Nanobody substitutions against arsenate reductase

The target is a bacterial arsenate reductase: MPLTVTLYHNNRCSKSRAALSLLQVRGVKTKVVDYLHSPPSFDELQSIFEKLGAESPRVMMRVKDDLYCELGLDNPDLSNDDLLRAVAEHPKLLERPIVVSGDKAAIGRPLENIEALL

The starting nanobody, numbered sequentially along its chain: DVQLVESGGGLVQPGGSLRLSCAASGRTFGIDAVGWFRQAPGKAREFVVAIIFDRGTLDAVSLEGRFTISRDNAKNTVYLQINSLRPEDTAVYYCASSDDDDFTESSVRRSMDYWGQGTLVTVSS

Predicted complex (target, then binder):
Amino acid sequence: MPLTVTLYHNNRCSKSRAALSLLQVRGVKTKVVDYLHSPPSFDELQSIFEKLGAESPRVMMRVKDDLYCELGLDNPDLSNDDLLRAVAEHPKLLERPIVVSGDKAAIGRPLENIEALL
Amino acid sequence: DVQLVESGGGLVQPGGSLRLSCAASGRTFGIDAVGWFRQAPGKAREFVVAIIFDRGTLDAVSLEGRFTISRDNAKNTVYLQINSLRPEDTAVYYCASSDDDDFTESSVRRSMDYWGQGTLVTVSS
């Protein structure tokens, strides 16, 4: 069966458009998720986090956004689940682009992270 | 790593004009935006204007048209034109770059990833 990667995408984001272009040029079959219109669930976000292999969900969050600051998400006492639930409730907090391929994921900042996944 | 170097500061007369330059070097490919900020002694750093490469400019509302940003892609350089200079414009002016293009006036300072060392503009009183 052909391997399909999932791209969490915002077309207004230049880095996200670059990731899509890379996947298309490489001929990689891609499921594109417009995460602002089709928000990932908490379970889907938890799966992404596990596949990233990072110590904190903050790597997949837009920590410089006004909403992140307004919600007090820099509080070190917040659990990983607290942070992932905040992204589920507020999809604009999701860092982009993210590519998921099988058991692995990468954030395309820089784009080379996605290349290494392919 | 991105390095930013401001130049063009100096002493100017009230009502005069000045053009500042911000030259970028290093890993410039990922830059989505460049902004200008200023800091008077004892004051917080203040946003002046930014250019978002795919979208256009974001101006500080309070500075109404006296500050114009422009970009020269061939030289990896962004400019700040300051017109009708006033003594209250005296400050160290900083350029900064962002690898993100999704910010507002309230989040622009936090969104900057790299900062220059600054160039002093002094407007005589």

Every structure and binding outcome here comes from computation rather than experiment.

1. With Ser107Tyr and Arg110Ser in CDR3, the complex is predicted to be more loosely bound than the template, our best design so far. Tyr107 gains packing against the target's Asp66. But Arg110 makes a salt bridge to that aspartate, hydrogen-bonds to the Lys64 backbone and packs against Cys69, and serine keeps none of this. Elsewhere, the binder's Asp100 loses its salt bridge to Arg109. Removing the arginine is the likelier cost, though the substitutions are not tested separately.

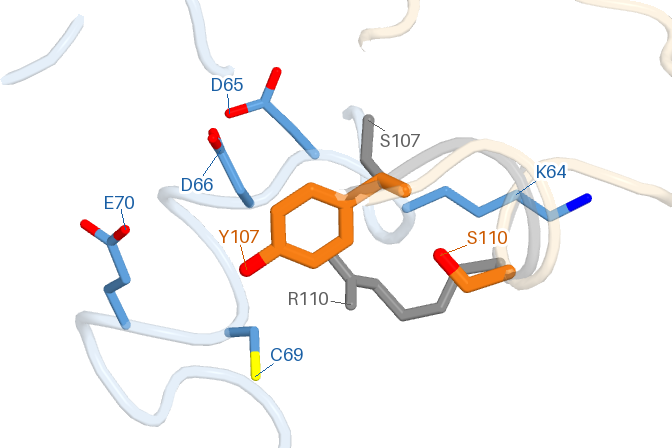
Ser107Tyr and Arg110Ser near the target's Lys64, Asp66 and Cys69, with old side chains gray, new ones orange and target residues blue. Only one of the repeated predictions is pictured each time, with dashes for its possible hydrogen bonds; the discussion ignores those that don't recur across predictions.

2. Asp101Met, also in CDR3, yields a binder expected to grip the target less firmly than the template. The aspartate accepts a hydrogen bond from the backbone of the target's Ser14, whereas methionine only grazes Arg12. The neighboring Asp100 again loses Arg109. A greasy side chain seems a poor match for this polar spot.

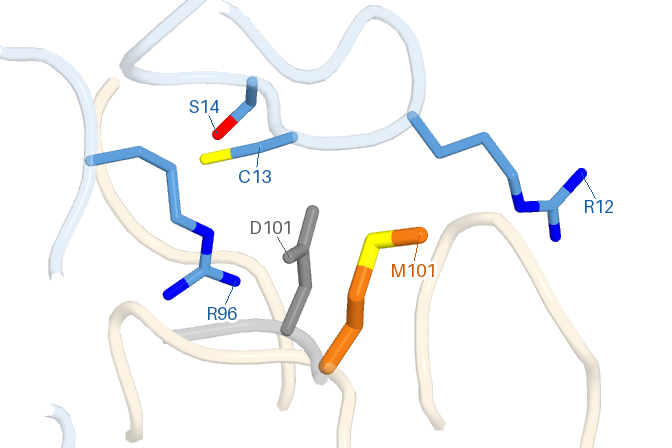
Asp101Met beside the target's Arg12, Cys13 and Ser14.

3. The modelled grip of the Asp32Leu variant loosens. In CDR1, Asp32 hydrogen-bonds to the target's Ser14 and forms a salt bridge with Lys15. Leucine can lie against the lysine, but that packing apparently cannot make up for the two polar interactions.

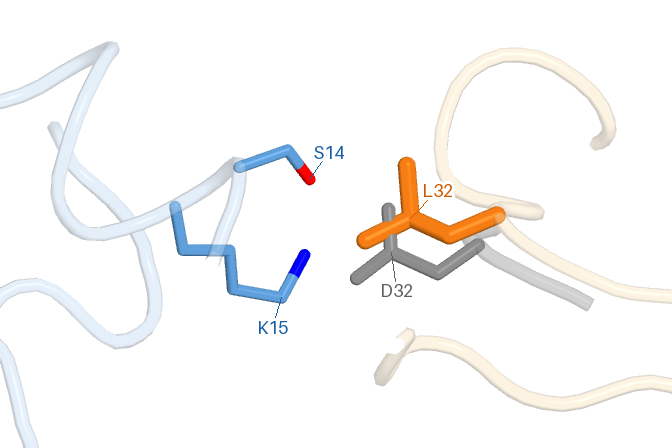
Asp32Leu beside the target's Ser14 and Lys15.

4. If Arg55Tyr is introduced into CDR2, binding is predicted to improve. Arg55 hydrogen-bonds to the backbone of the target's Arg12, but in doing so brings two positive charges together. Tyrosine keeps the backbone bond, packs against Arg12 and adds a hydrogen bond to Arg17. The gain plausibly comes from both the relieved repulsion and the new contacts. This mutant becomes the template.

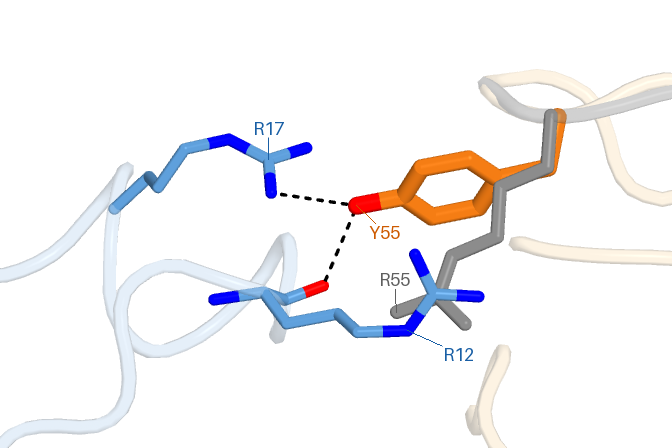
Arg55Tyr beside the target's Arg12 and Arg17.

5. With Asp101Glu and Arg110Pro, the modelled complex seems far more loosely bound, and no reliable pose emerges. In the template, Asp101 bonds to both the backbone and the side chain of the target's Ser14, and glutamate may be too long for that. Proline cannot replace the arginine's salt bridge to Asp66, and it also constrains the loop. Either could be responsible.

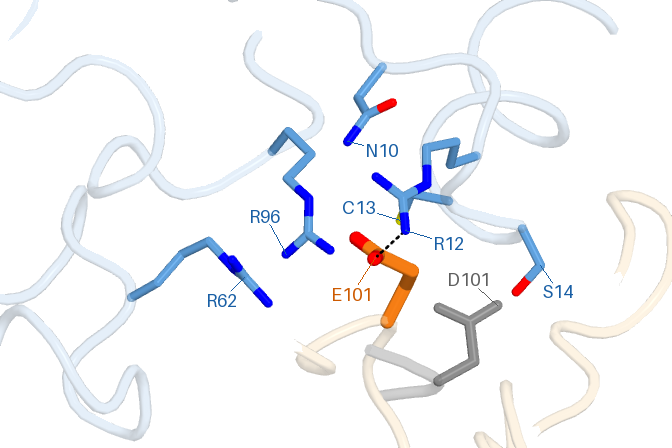
Asp101Glu with the target's Arg12, Ser14, Arg62 and Arg96.

6. Asp113Tyr, late in CDR3, yields a binder predicted to grip much less firmly. A salt bridge to the target's Lys64 gives way to packing against the same lysine, and the binder's Asp100 loses its bridge to Arg109. As at position 32, touching a lysine seems a poor replacement for pairing with its charge.

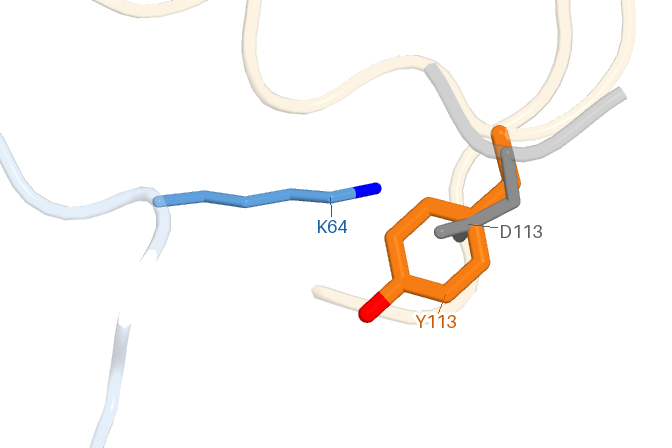
Asp113Tyr beside the target's Lys64.

7. The computed grip of the Asp101Ser variant loosens sharply. Serine is polar, but it loses both hydrogen bonds to the target's Ser14 and only brushes Arg12. The effect spreads: the binder's Tyr55 lets go of the Arg12 backbone, and Asp100 of Arg109. This suggests that position 101 helps seat its neighbors.

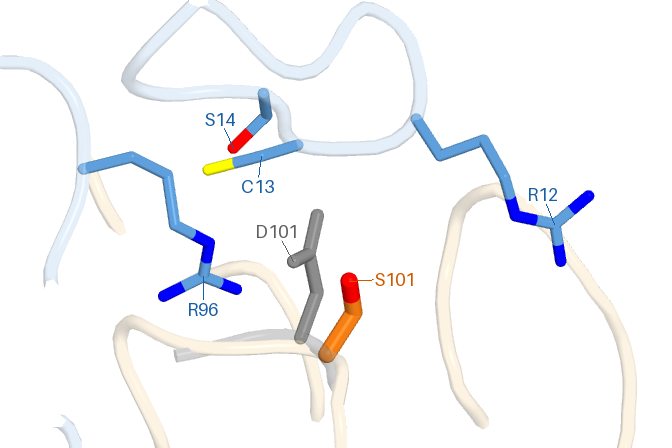
Asp101Ser with the target's Arg12, Cys13, Ser14 and Arg96.

8. If Tyr55Glu is introduced, binding is expected to weaken. You might think a negative charge would suit the target's Arg12 and Arg17, yet glutamate forms no salt bridge and hardly reaches Arg12. The tyrosine's packing and both its hydrogen bonds are gone, so its advantage is probably more than the absence of a positive charge.

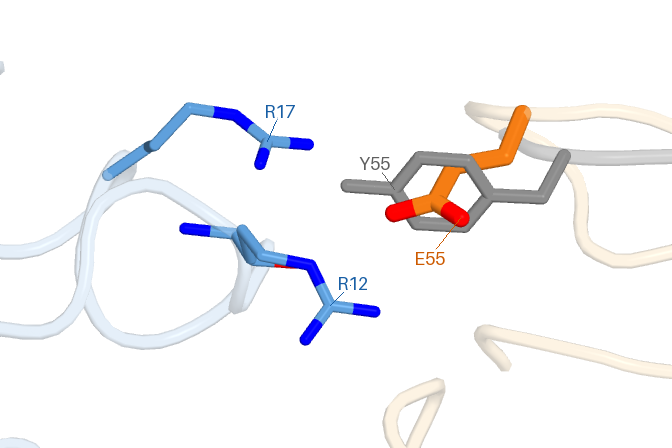
Tyr55Glu beside the target's Arg12 and Arg17.

9. With Asp101Thr, the complex is predicted to be much more loosely bound. No pose is dependable enough for us to read new contacts. Like serine, threonine offers a hydroxyl on a short side chain, which presumably cannot reproduce the aspartate's two bonds to the target's Ser14.

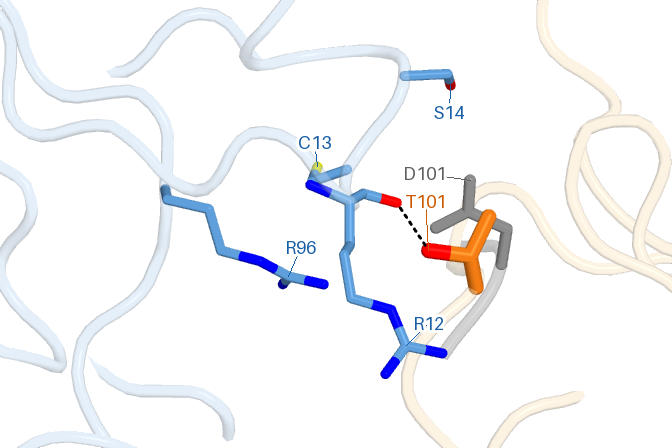
Asp101Thr near the target's Arg12, Cys13 and Ser14.

10. Asp32Glu together with Asp102Gly yields a binder modelled to grip far less firmly, with no trustworthy placement on the target. Glutamate keeps the charge that pairs with the target's Lys15 but changes its reach. In CDR3, glycine removes a side chain that packs and forms a salt bridge with the target's Arg62, and may make the loop floppier. We cannot divide the loss between them.

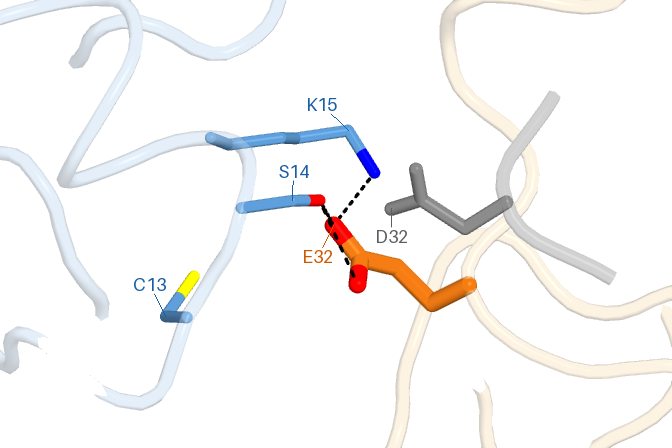
Asp32Glu near the target's Cys13, Ser14 and Lys15.

11. The predicted grip of the Asp100Glu variant loosens. This CDR3 aspartate pairs with three target arginines, Arg62, Arg96 and Arg109, and glutamate retains all three. It also comes close to the target's negatively charged Glu95. That repulsion or the extra length may cost something, but the contacts do not settle it.

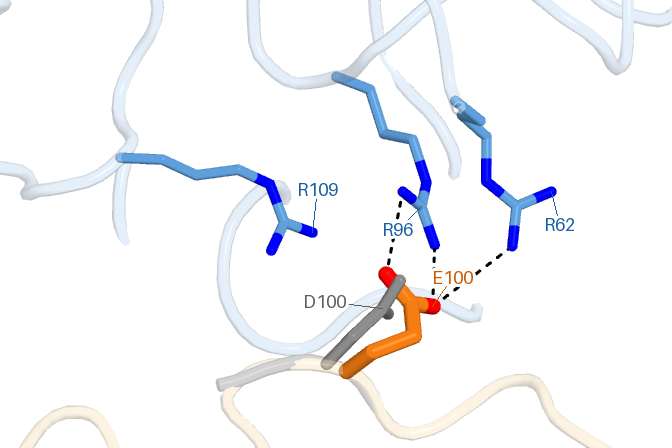
Asp100Glu among the target's Arg62, Arg96 and Arg109.

12. If Gly30Asp and Asp101Asn are introduced, binding is predicted to stay about the same, and we keep the template. In CDR1, position 30 bonds to the target's Lys15 through its own backbone either way. Asn101 exchanges the Ser14 bonds for one to the target's Arg12 backbone, while the binder's Asp100 loses Arg109. Asparagine's aspartate-like shape may be enough here, although Asp30 could be masking a loss.

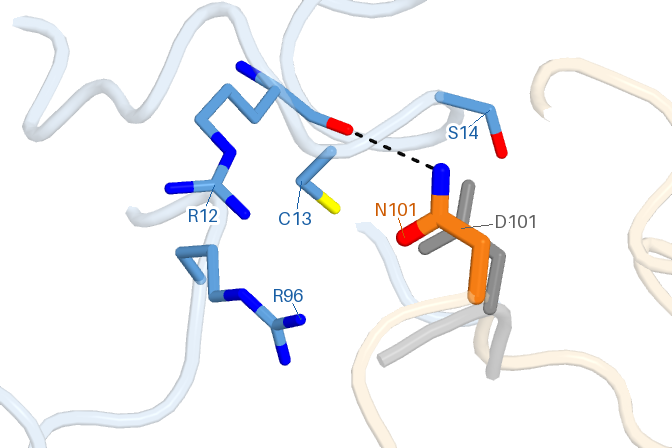
Asp101Asn with the target's Arg12, Cys13, Ser14 and Arg96.

13. With Asp100Ser and Arg110Asp, the computed complex seems much more loosely bound, and its pose is uncertain. Serine removes the charge facing the target's three arginines, while Asp110 puts a negative charge where the target presents Asp66. Both look unfavorable, and this mutant cannot tell us which matters more.

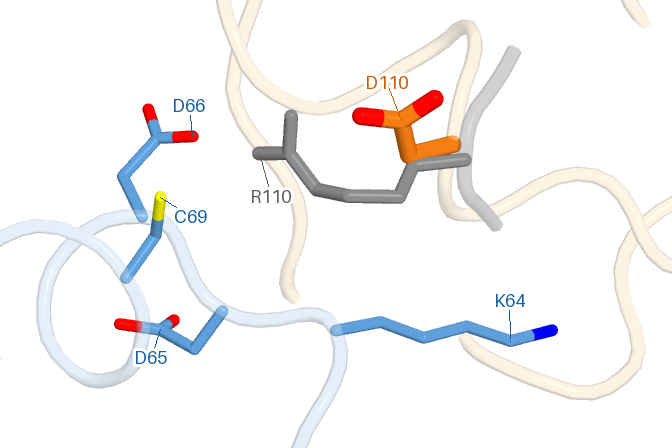
Arg110Asp near the target's Lys64, Asp65, Asp66 and Cys69.

14. Asp99Ser with Ser111Tyr, both in CDR3, yields a binder expected to grip more firmly. Position 99 reaches the target's Lys15 and Arg109 through its own backbone, and serine preserves those bonds. Ser111 scarcely meets the target, whereas Tyr111 packs against Lys64 and Asp65 and hydrogen-bonds to Arg62 and the Asp65 backbone. The contacts point toward the tyrosine, but neither substitution is tested alone. Both enter the template, even though the binder's Asp100 now lies near the like charge of Glu95.

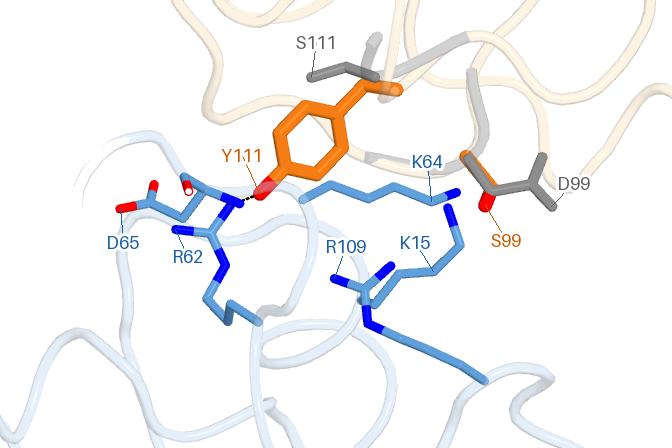
Asp99Ser and Ser111Tyr with the target's Lys15, Arg62, Lys64, Asp65 and Arg109.

15. The modelled grip of the Tyr55Lys variant loosens. Lysine keeps the hydrogen bond to the target's Arg12 backbone, but loses the packing and the bond to Arg17, and brings back the repulsion we saw with arginine. The neutral aromatic ring appears to suit this site better than either charge.

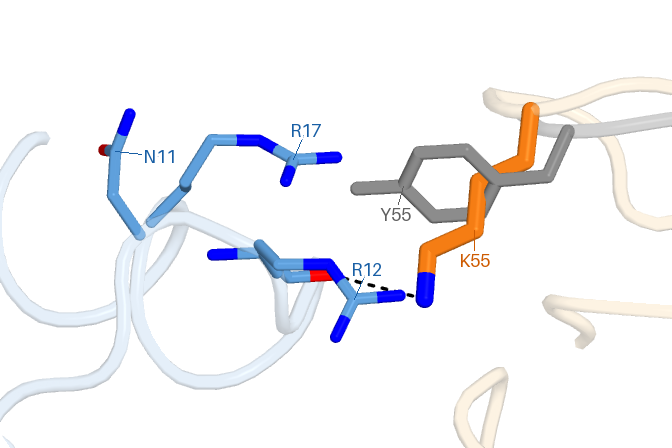
Tyr55Lys near the target's Asn11, Arg12 and Arg17.

16. If Asp100Ile is introduced, binding is predicted to weaken greatly, and no convincing pose remains. Isoleucine cannot form the aspartate's salt bridges to the target's Arg62, Arg96 and Arg109. Because this substitution comes alone, it is our clearest hint that the arginine cluster needs an acidic partner here.

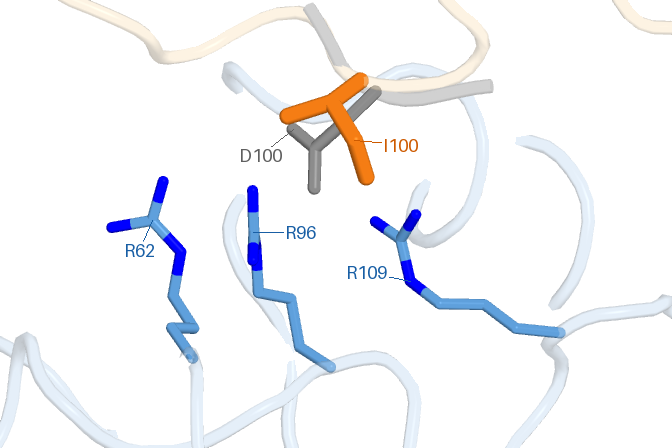
Asp100Ile among the target's Arg62, Arg96 and Arg109.

17. With Asp102Trp, the complex is predicted to be more tightly bound. Tryptophan gives up the salt bridge to the target's Arg62 but keeps the backbone hydrogen bond, and packs against Leu36, Arg62, Lys92 and Arg96. Its broad ring is well suited to leucine and to long basic side chains. The binder's Asp100 also loses its bridge to Arg62, while Asp101 gains one to Arg96 and packs against Cys13. The wider contact seems to outweigh the losses, and we keep the substitution.

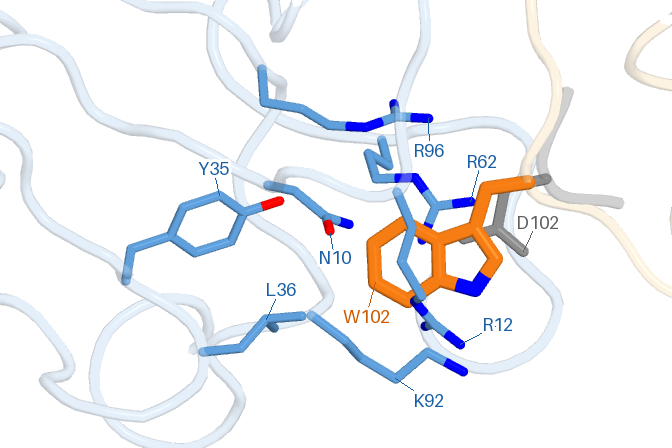
Asp102Trp with the target's Leu36, Arg62, Lys92 and Arg96.

The best design therefore carries Arg55Tyr, Asp99Ser, Asp102Trp and Ser111Tyr. It is predicted to bind far better than the starting nanobody, and its interface is modelled with confidence.

Its sequence is: DVQLVESGGGLVQPGGSLRLSCAASGRTFGIDAVGWFRQAPGKAREFVVAIIFDYGTLDAVSLEGRFTISRDNAKNTVYLQINSLRPEDTAVYYCASSSDDWFTESSVRRYMDYWGQGTLVTVSS

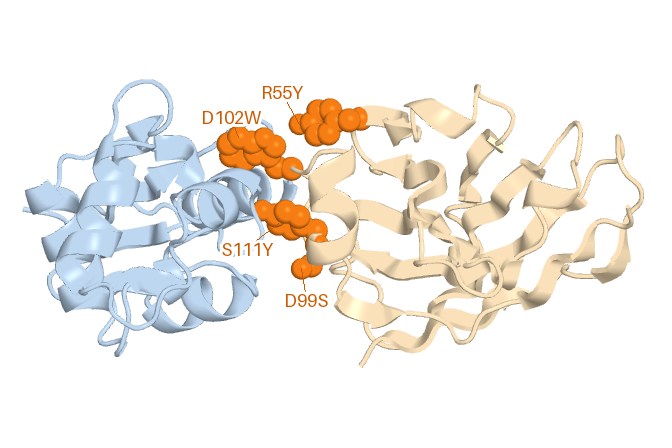
The final complex, with the target pale blue, the binder pale orange and the side chains that differ from the start as orange spheres.

So what does this target want? The predictions favor a binder that meets its largely basic surface with well-placed aspartates: Asp32 at the target's Ser14 and Lys15, Asp100 at Arg96 and Arg109, Asp101 at Ser14 and Arg96, and Asp113 at Lys64. The target's acidic Asp66 is served by the binder's Arg110, which is changed only in paired substitutions, and by hydrogen bonds from Thr104 and Ser106. Those two, like Asp54 at the target's Arg17, persist but are never varied. Binder positions 30 and 99 make their contacts through the backbone and appear more tolerant.

Around these anchors, the predictions favor aromatic side chains: Tyr55 against the target's Arg12, Trp102 against Leu36 and its basic neighbors, and probably Tyr111 against Lys64 and Asp65. They argue against either charge at binder position 55, against trading the acids at 32, 100 or 113 for packing alone, against lengthening Asp100, and against straying from an aspartate-like shape at 101.